Q: What chemical problem does this site on the acyl-coenzyme A thioesterase THEM4 pose?

A: It mixes acidic and basic side chains with small hydrophobic patches and exposed backbone, so a binder must match charge, shape and hydrogen bonding together. All structures and outcomes here are computed predictions, not laboratory measurements.

Q: The target sequence is: MTIREKIGPDPDYGHEQCLFCGARNPWSLNLAFRADDTGAVNAEFRPHSKLQGYAGLLHGGVISALLDAAMTHCLFHRGVRAVTGDLRVRFVRPISCGAPLRLRAWALSSGPRVYRVKAEISNEEQVLAWGEGKFLRRRD

The starting nanobody is: EVQLVESGGGLVQAGGSLGLSCSASGLDFEMYVMGWYRQAPGKQREFVARILNVEDIRYADTVKGRFTISRDNAKNTVYLQMNSLKPEDTAVYYCSSTLNPENQYWGQGTLVTVSS

Here is the predicted structure of the unmutated complex.
């Protein structure tokens, strides 16, 4: 019997079929985020070649979506349901498919309805891309 | 502004129990990692426990199995239940709240004395 609805690392916010973290999506990248002592969330990820844009390089749109997913999970870990209102992405260096990567996200500020969150994609040596987003709280 | 106010400290005999609470105001409580630290006389402040959510709780090795941290986001309150207390648990206990390394707040502390 498959067990769902128990208290796991993330509450189910309707993301079970999510391309990035959904356990029920066979195409999912299966990102698993855990928080550190400051509340930043981290996941490890190795992009497969089907995520490329230019030959062998991770697609810029996928990079943007990974950053958004990390920031969204930062809020999920706090029980906050939000949608992306603004997303700014900086592409620092090309990212090779197959490279072991770390995704990291943390809150910059919080208000009643707007959260500012930052995320980075890095390898062992440097930040390869980063993003900053404004997230709008969902109630209903 | 942000205020963290601890309560529940006092004198207790070894083997006894004590519950601490920390009320927070002036912050978006659910966004913060809430924690407890303690400082014995002449010692550095040390980590005791922290909680982001029920799936993300951490304890210092010295208190595992004896202390339980919890939070009530509706009441903006974090708790520390301390059981099987020992004289070495004697300290001022401080509540902390952390959004990121540059946004961290501390309470005034509450004294816990465990007599042998």
């Amino acid at each position: 019997m498959t067990i769902r609805e128990k208290i796991g690392p993330d509450p189910d916010y309707g993301h079970e079929q999510c391309l990035f973290c959904g356990a029920r999506n066979p195409w999912s990248l299966n990102l698993a985020f855990r928080a550190d002592d400051t509340g930043a969330v981290n996941a490890e990820f190795r992009p497969h070649s089907k995520l490329q844009g230019y030959a062998g390089l991770l697609h810029g749109g996928v990079i943007s979506a990974l950053l958004d997913a990390a920031m969204t999970h930062c809020l999920f870990h706090r029980g906050v349901r939000a949608v992306t209102g603004d997303l700014r992405v900086r592409f620092v260096r090309p990212i090779s498919c197959g490279a072991p990567l770390r995704l990291r996200a943390w809150a910059l500020s919080s208000g009643p309805r707007v959260y500012r969150v930052k995320a980075e994609i890095s390898n062992e040596e440097q930040v390869l891309a980063w993003g900053e987003g404004k997230f709008l709280r969902r109630r209903d | 502004e942000v205020q963290l106010v601890e309560s529940g400290g006092g004198l207790v005999q070894a083997g006894g129990s004590l519950g601490l609470s920390c009320s927070a105001s002036g912050l978006d409580f659910e966004m913060y990692v809430m924690g407890w630290y303690r400082q014995a006389p002449g010692k550095q402040r040390e980590f005791v426990a922290r909680i982001l959510n029920v799936e993300d709780i951490r304890y210092a090795d010295t208190v595992k199995g004896r202390f339980t941290i919890s939070r009530d986001n509706a009441k903006n309150t974090v708790y520390l239940q301390m059981n099987s207390l020992k004289p070495e648990d004697t300290a001022v206990y401080y509540c902390s709240s952390t959004l990121n390394p540059e946004n961290q707040y501390w309470g005034q502390g509450t004294l816990v004395t465990v007599s042998s």

With each chain numbered sequentially, and edits always in the binder, what does V54→A do?

A: V54, in CDR2, has no lasting target contact. Predicted binding is unchanged. Alanine finds no partner either, and the start remains the parent sequence.

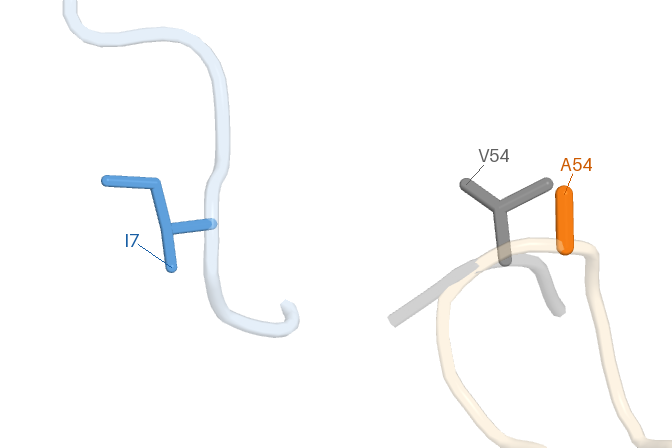
V54→A near target I7, with the old side chain gray, the new one orange and target residues blue. Each close-up shows one of several predicted models, with close polar atoms joined by dashes; some don't hold up in repeat predictions, and the text doesn't count them.

Q: What about D28→N in CDR1?

A: D28 rests against target S110. The edit is predicted to improve binding and enters the parent sequence. Asparagine hydrogen-bonds to target S110 and the G111 backbone, while binder E30 gains a bond to target Y115. The amide can donate hydrogen bonds, unlike the carboxylate, which may suit this loop.

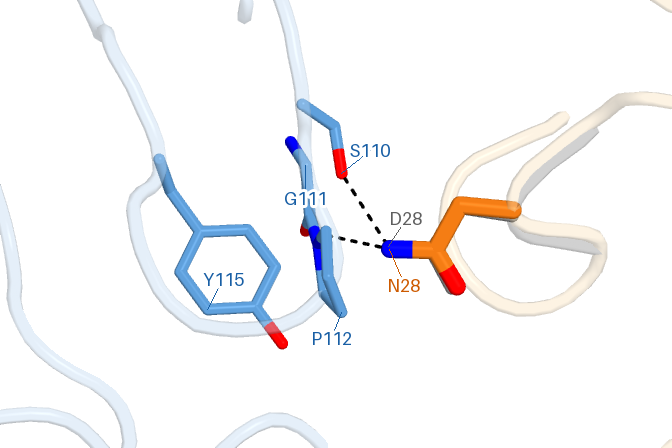
D28→N beside target S110, G111, P112 and Y115.

Q: And D56→K in CDR2?

A: D56 only grazes target A35 and H77. Predicted binding is reduced, so the edit is dropped. Lysine lies against A35 and bonds to its backbone, but binder N28 loses its bond to target S110, and binder T98 and P101 leave target T38. The local gain may shift the nanobody at a greater cost.

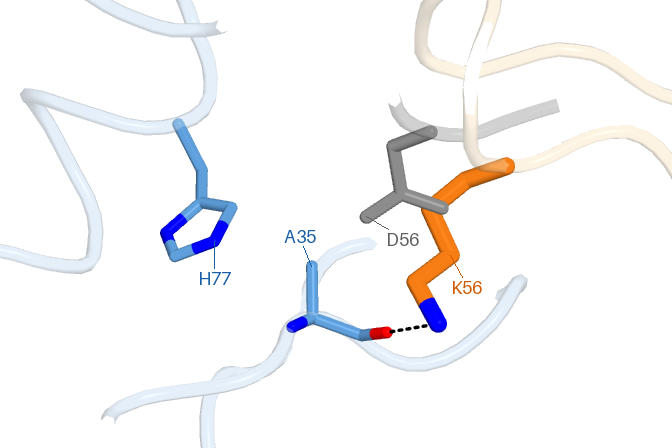
D56→K with target A35 and H77.

Q: How do N28→I, R58→K and P101→E fare together?

A: N28 bonds to target S110 and G111, R58 in CDR2 forms a salt bridge with target D37, and P101 in CDR3 touches target T38. The set is predicted to be tolerated, but is not kept. Isoleucine trades hydrogen bonds for packing, lysine retains the bridge, and glutamate adds one to target R104. Binder E30 loses target V80 and Y115, so gains and losses may cancel.

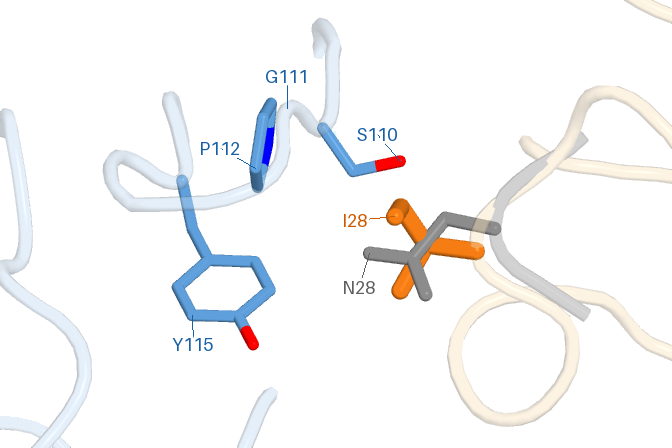
N28→I with target S110, G111, P112 and Y115.

Q: What about N28→Q, V33→T and N100→I?

A: N28 holds the same target loop, V33 in CDR1 skims target D37, T38 and G39, and N100 in CDR3 bonds to the target A107 backbone. This design is expected to be a much weaker binder and is discarded. Its pose is too uncertain to read contacts or blame one edit.

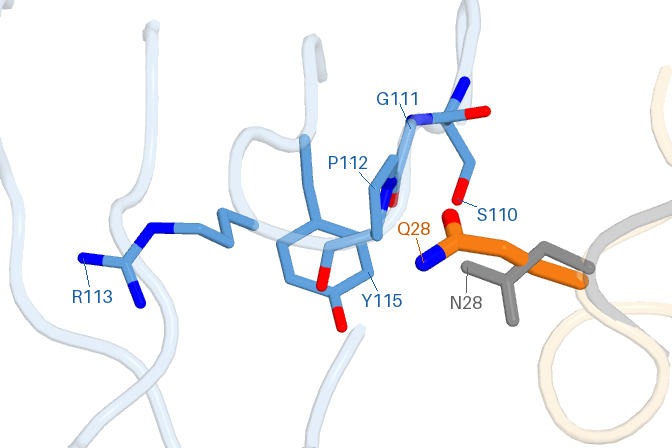
N28→Q laid onto the parent sequence's pose, near target S110, G111, P112 and Y115.

Q: And N28→I with L99→I?

A: N28 has its bonds to target S110 and G111, while L99 in CDR3 leans on target A107. The pair is predicted to impair binding, so the parent sequence stays. I28 touches target G111 and P112. I99 meets target A107 and L108 and makes a backbone bond to target R78. Binder E30 loses target V80, and binder M31 loses target S110, suggesting that CDR1 sits less snugly, though either edit could be responsible.

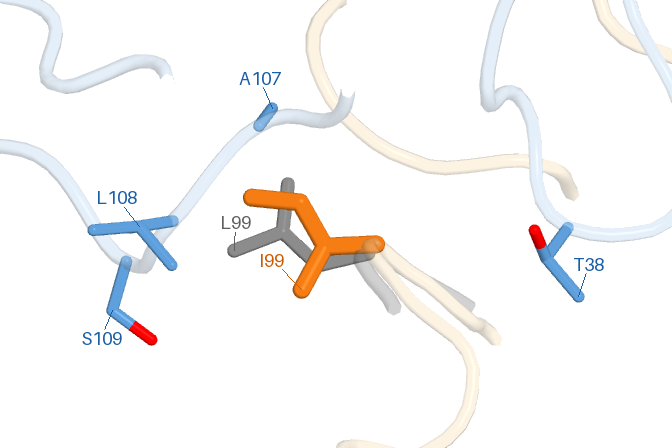
L99→I among target T38, A107, L108 and S109.

Q: What happens with E55→R and T98→I?

A: E55 in CDR2 has no steady partner, and T98 in CDR3 touches target T38. Predicted binding is improved, and both edits are carried forward. Arginine lies against target K6 and D10, forming a salt bridge with D10 despite the nearby positive K6. Isoleucine stays on T38. The added reach may help, but the two contributions cannot be separated.

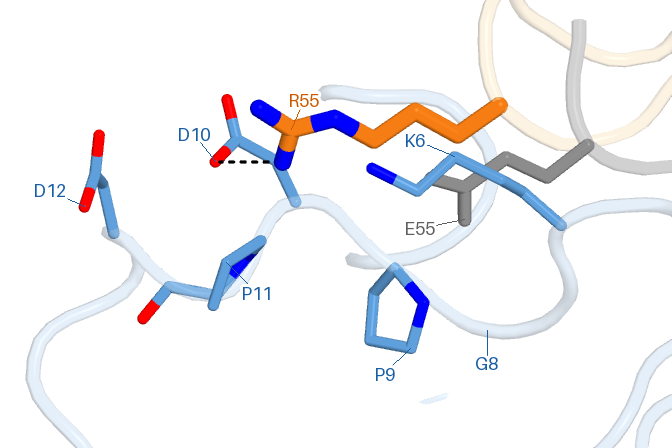
E55→R beside the target loop containing K6 and D10.

Q: What does N100→L do alone?

A: N100 hydrogen-bonds to the target A107 backbone. The edit is predicted to destabilize the complex severely and is dropped. Leucine touches target L108, but its similarly sized side chain cannot hydrogen-bond. That lost bond probably matters, which would also fit the earlier design containing N100→I.

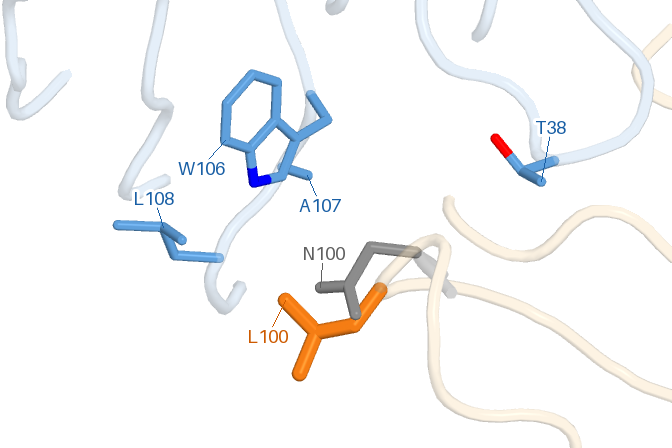
N100→L with target T38, W106, A107 and L108.

Q: How about M31→S with R55→K?

A: M31 in CDR1 nestles among target L75, R78, S110 and Y115, with a backbone bond to R78. R55 contacts target K6 and D10. The pair is predicted to be damaging and is not kept. Serine retains the backbone bond and adds a bond to S110, while lysine keeps the D10 bridge. Both lose their packing, which the new polar contacts apparently cannot replace.

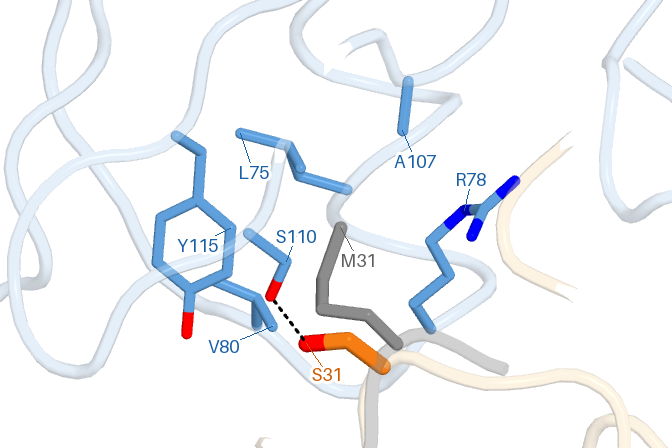
M31→S among target L75, R78, S110 and Y115.

Q: And R58→K by itself?

A: R58 pairs with target D37. Predicted binding is unchanged, and the parent sequence stays. Lysine makes the same salt bridge, suggesting that either positive side chain serves.

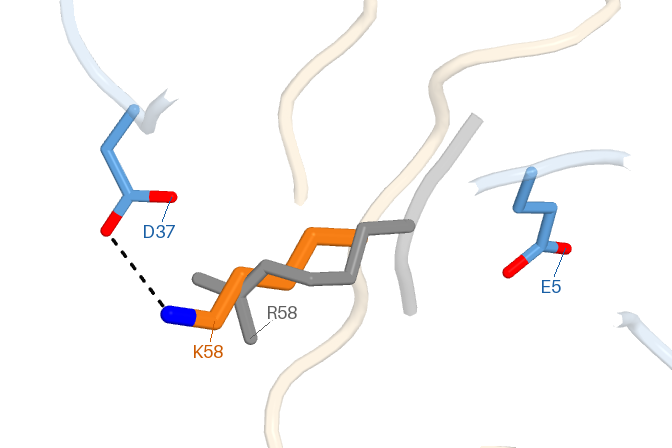
R58→K with target E5 and D37.

Q: What about V54→P, E102→D and N103→T?

A: Neither V54 nor the two CDR3 residues contact the target consistently. The set is predicted to be advantageous and joins the parent sequence. The replacements make no steady contacts either, although binder L99 gains a backbone bond to target R78. Altered loop shape is possible, but the contacts offer little explanation.

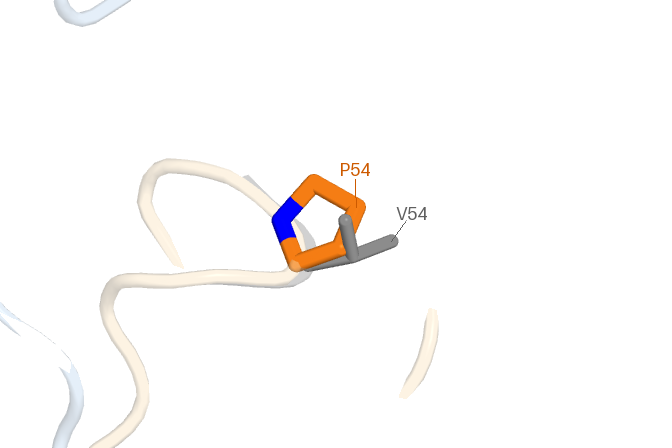
V54→P, with no target residue close enough to draw.

Q: How do E30→Y, L52→A and R58→Y fare?

A: E30 in CDR1 touches target V80, bonds to Y115 and forms a salt bridge with R137. L52 in CDR2 rests on target H77 and R78, and R58 pairs with target D37. Predicted binding is sharply reduced, and the set is dropped. Y30 still reaches all three partners, but without a charge. A52 and Y58 scarcely meet the target, and binder N28 loses its original hydrogen bonds. Removing two salt bridges and a hydrophobic contact together plausibly explains the fall.

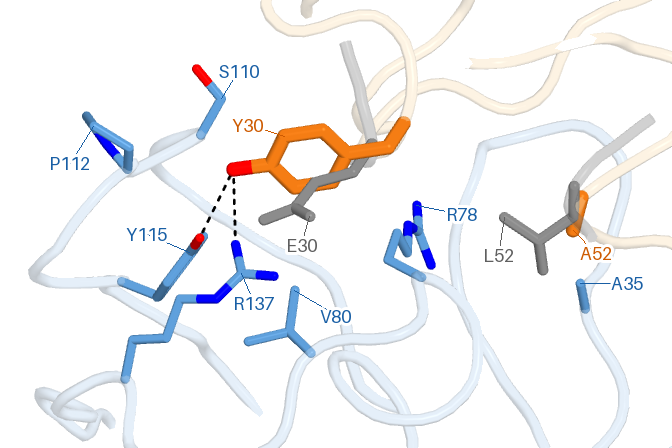
E30→Y and L52→A, with target residues including A35, R78, V80, Y115 and R137.

Q: What about the reversions R55→E and I98→T?

A: R55 now lies against target K6 and D10 without the salt bridge, and I98 touches target T38. The pair is predicted to be tolerated, though the parent sequence is retained. Glutamate has no steady partner, and threonine still meets T38. The earlier benefit therefore seems to depend on the surrounding sequence.

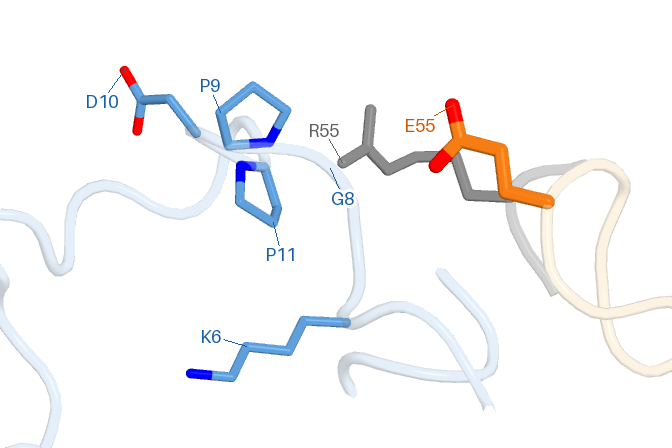
R55→E near target K6 and D10.

Q: And M31→G?

A: M31 fills the space among target L75, R78, S110 and Y115. This design is expected to be a weaker binder and is set aside. Glycine keeps only the backbone bond to R78, and binder E30 loses its bond to target Y115. As with serine, the missing bulk is a likely cause.

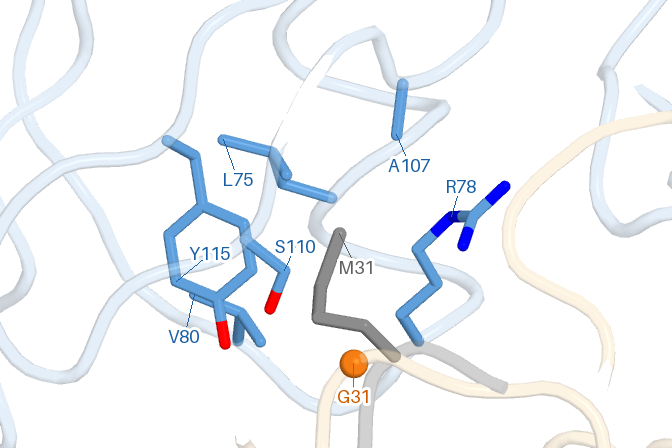
M31→G among target L75, R78, S110 and Y115.

Q: What do E30→Q and D56→N do?

A: E30 engages target V80, Y115 and R137, while D56 brushes target K6, A35 and H77. Predicted binding is unchanged, and neither edit is kept. Glutamine stays on V80 and exchanges its other partners for the target R78 backbone, while asparagine bonds to the target A35 backbone. These bonds may offset the lost salt bridge.

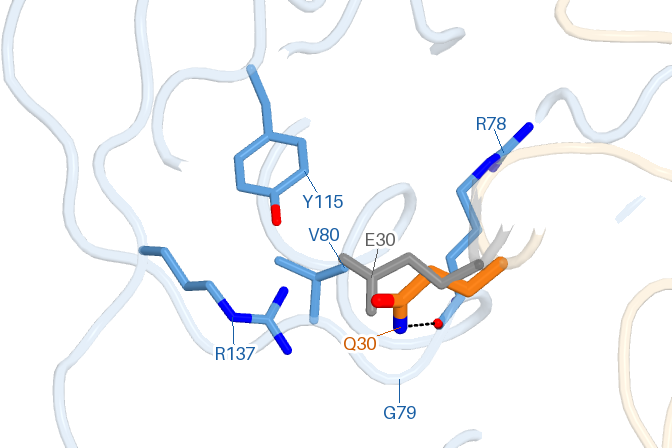
E30→Q with target R78, V80, Y115 and R137.

Q: Which design is best overall?

A: The one carrying D28→N, V54→P, E55→R, T98→I, E102→D and N103→T. It has a confidently modelled interface and is expected to be a much stronger binder than the start: EVQLVESGGGLVQAGGSLGLSCSASGLNFEMYVMGWYRQAPGKQREFVARILNPRDIRYADTVKGRFTISRDNAKNTVYLQMNSLKPEDTAVYYCSSILNPDTQYWGQGTLVTVSS

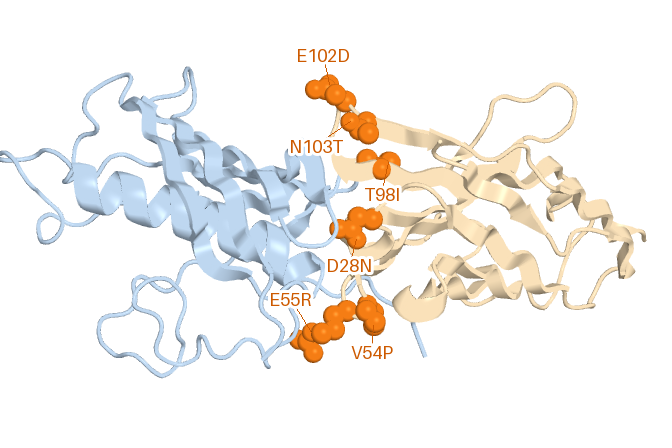
The final complex, with the target pale blue, the binder pale orange and side chains that differ from the start as orange spheres.

Q: What does this target want from a binder?

A: The predictions favor N100 bonding to the target A107 backbone, a bulky hydrophobic M31 against target L75 and Y115, and asparagine over aspartate at binder position 28, facing target S110 and G111.

Binder R50 and R58 supply positive charge to target D37, with lysine also serving at 58, and binder L52 and N53 hold target H77. Those roles at 50, 52 and 53 are never tested singly. Binder positions 30, 55 and 98 look more forgiving.

The predictions disfavor leucine at binder position 100, tiny residues at 31, lysine at 56, and removing the charges at 30 and 58 together with the bulk at 52.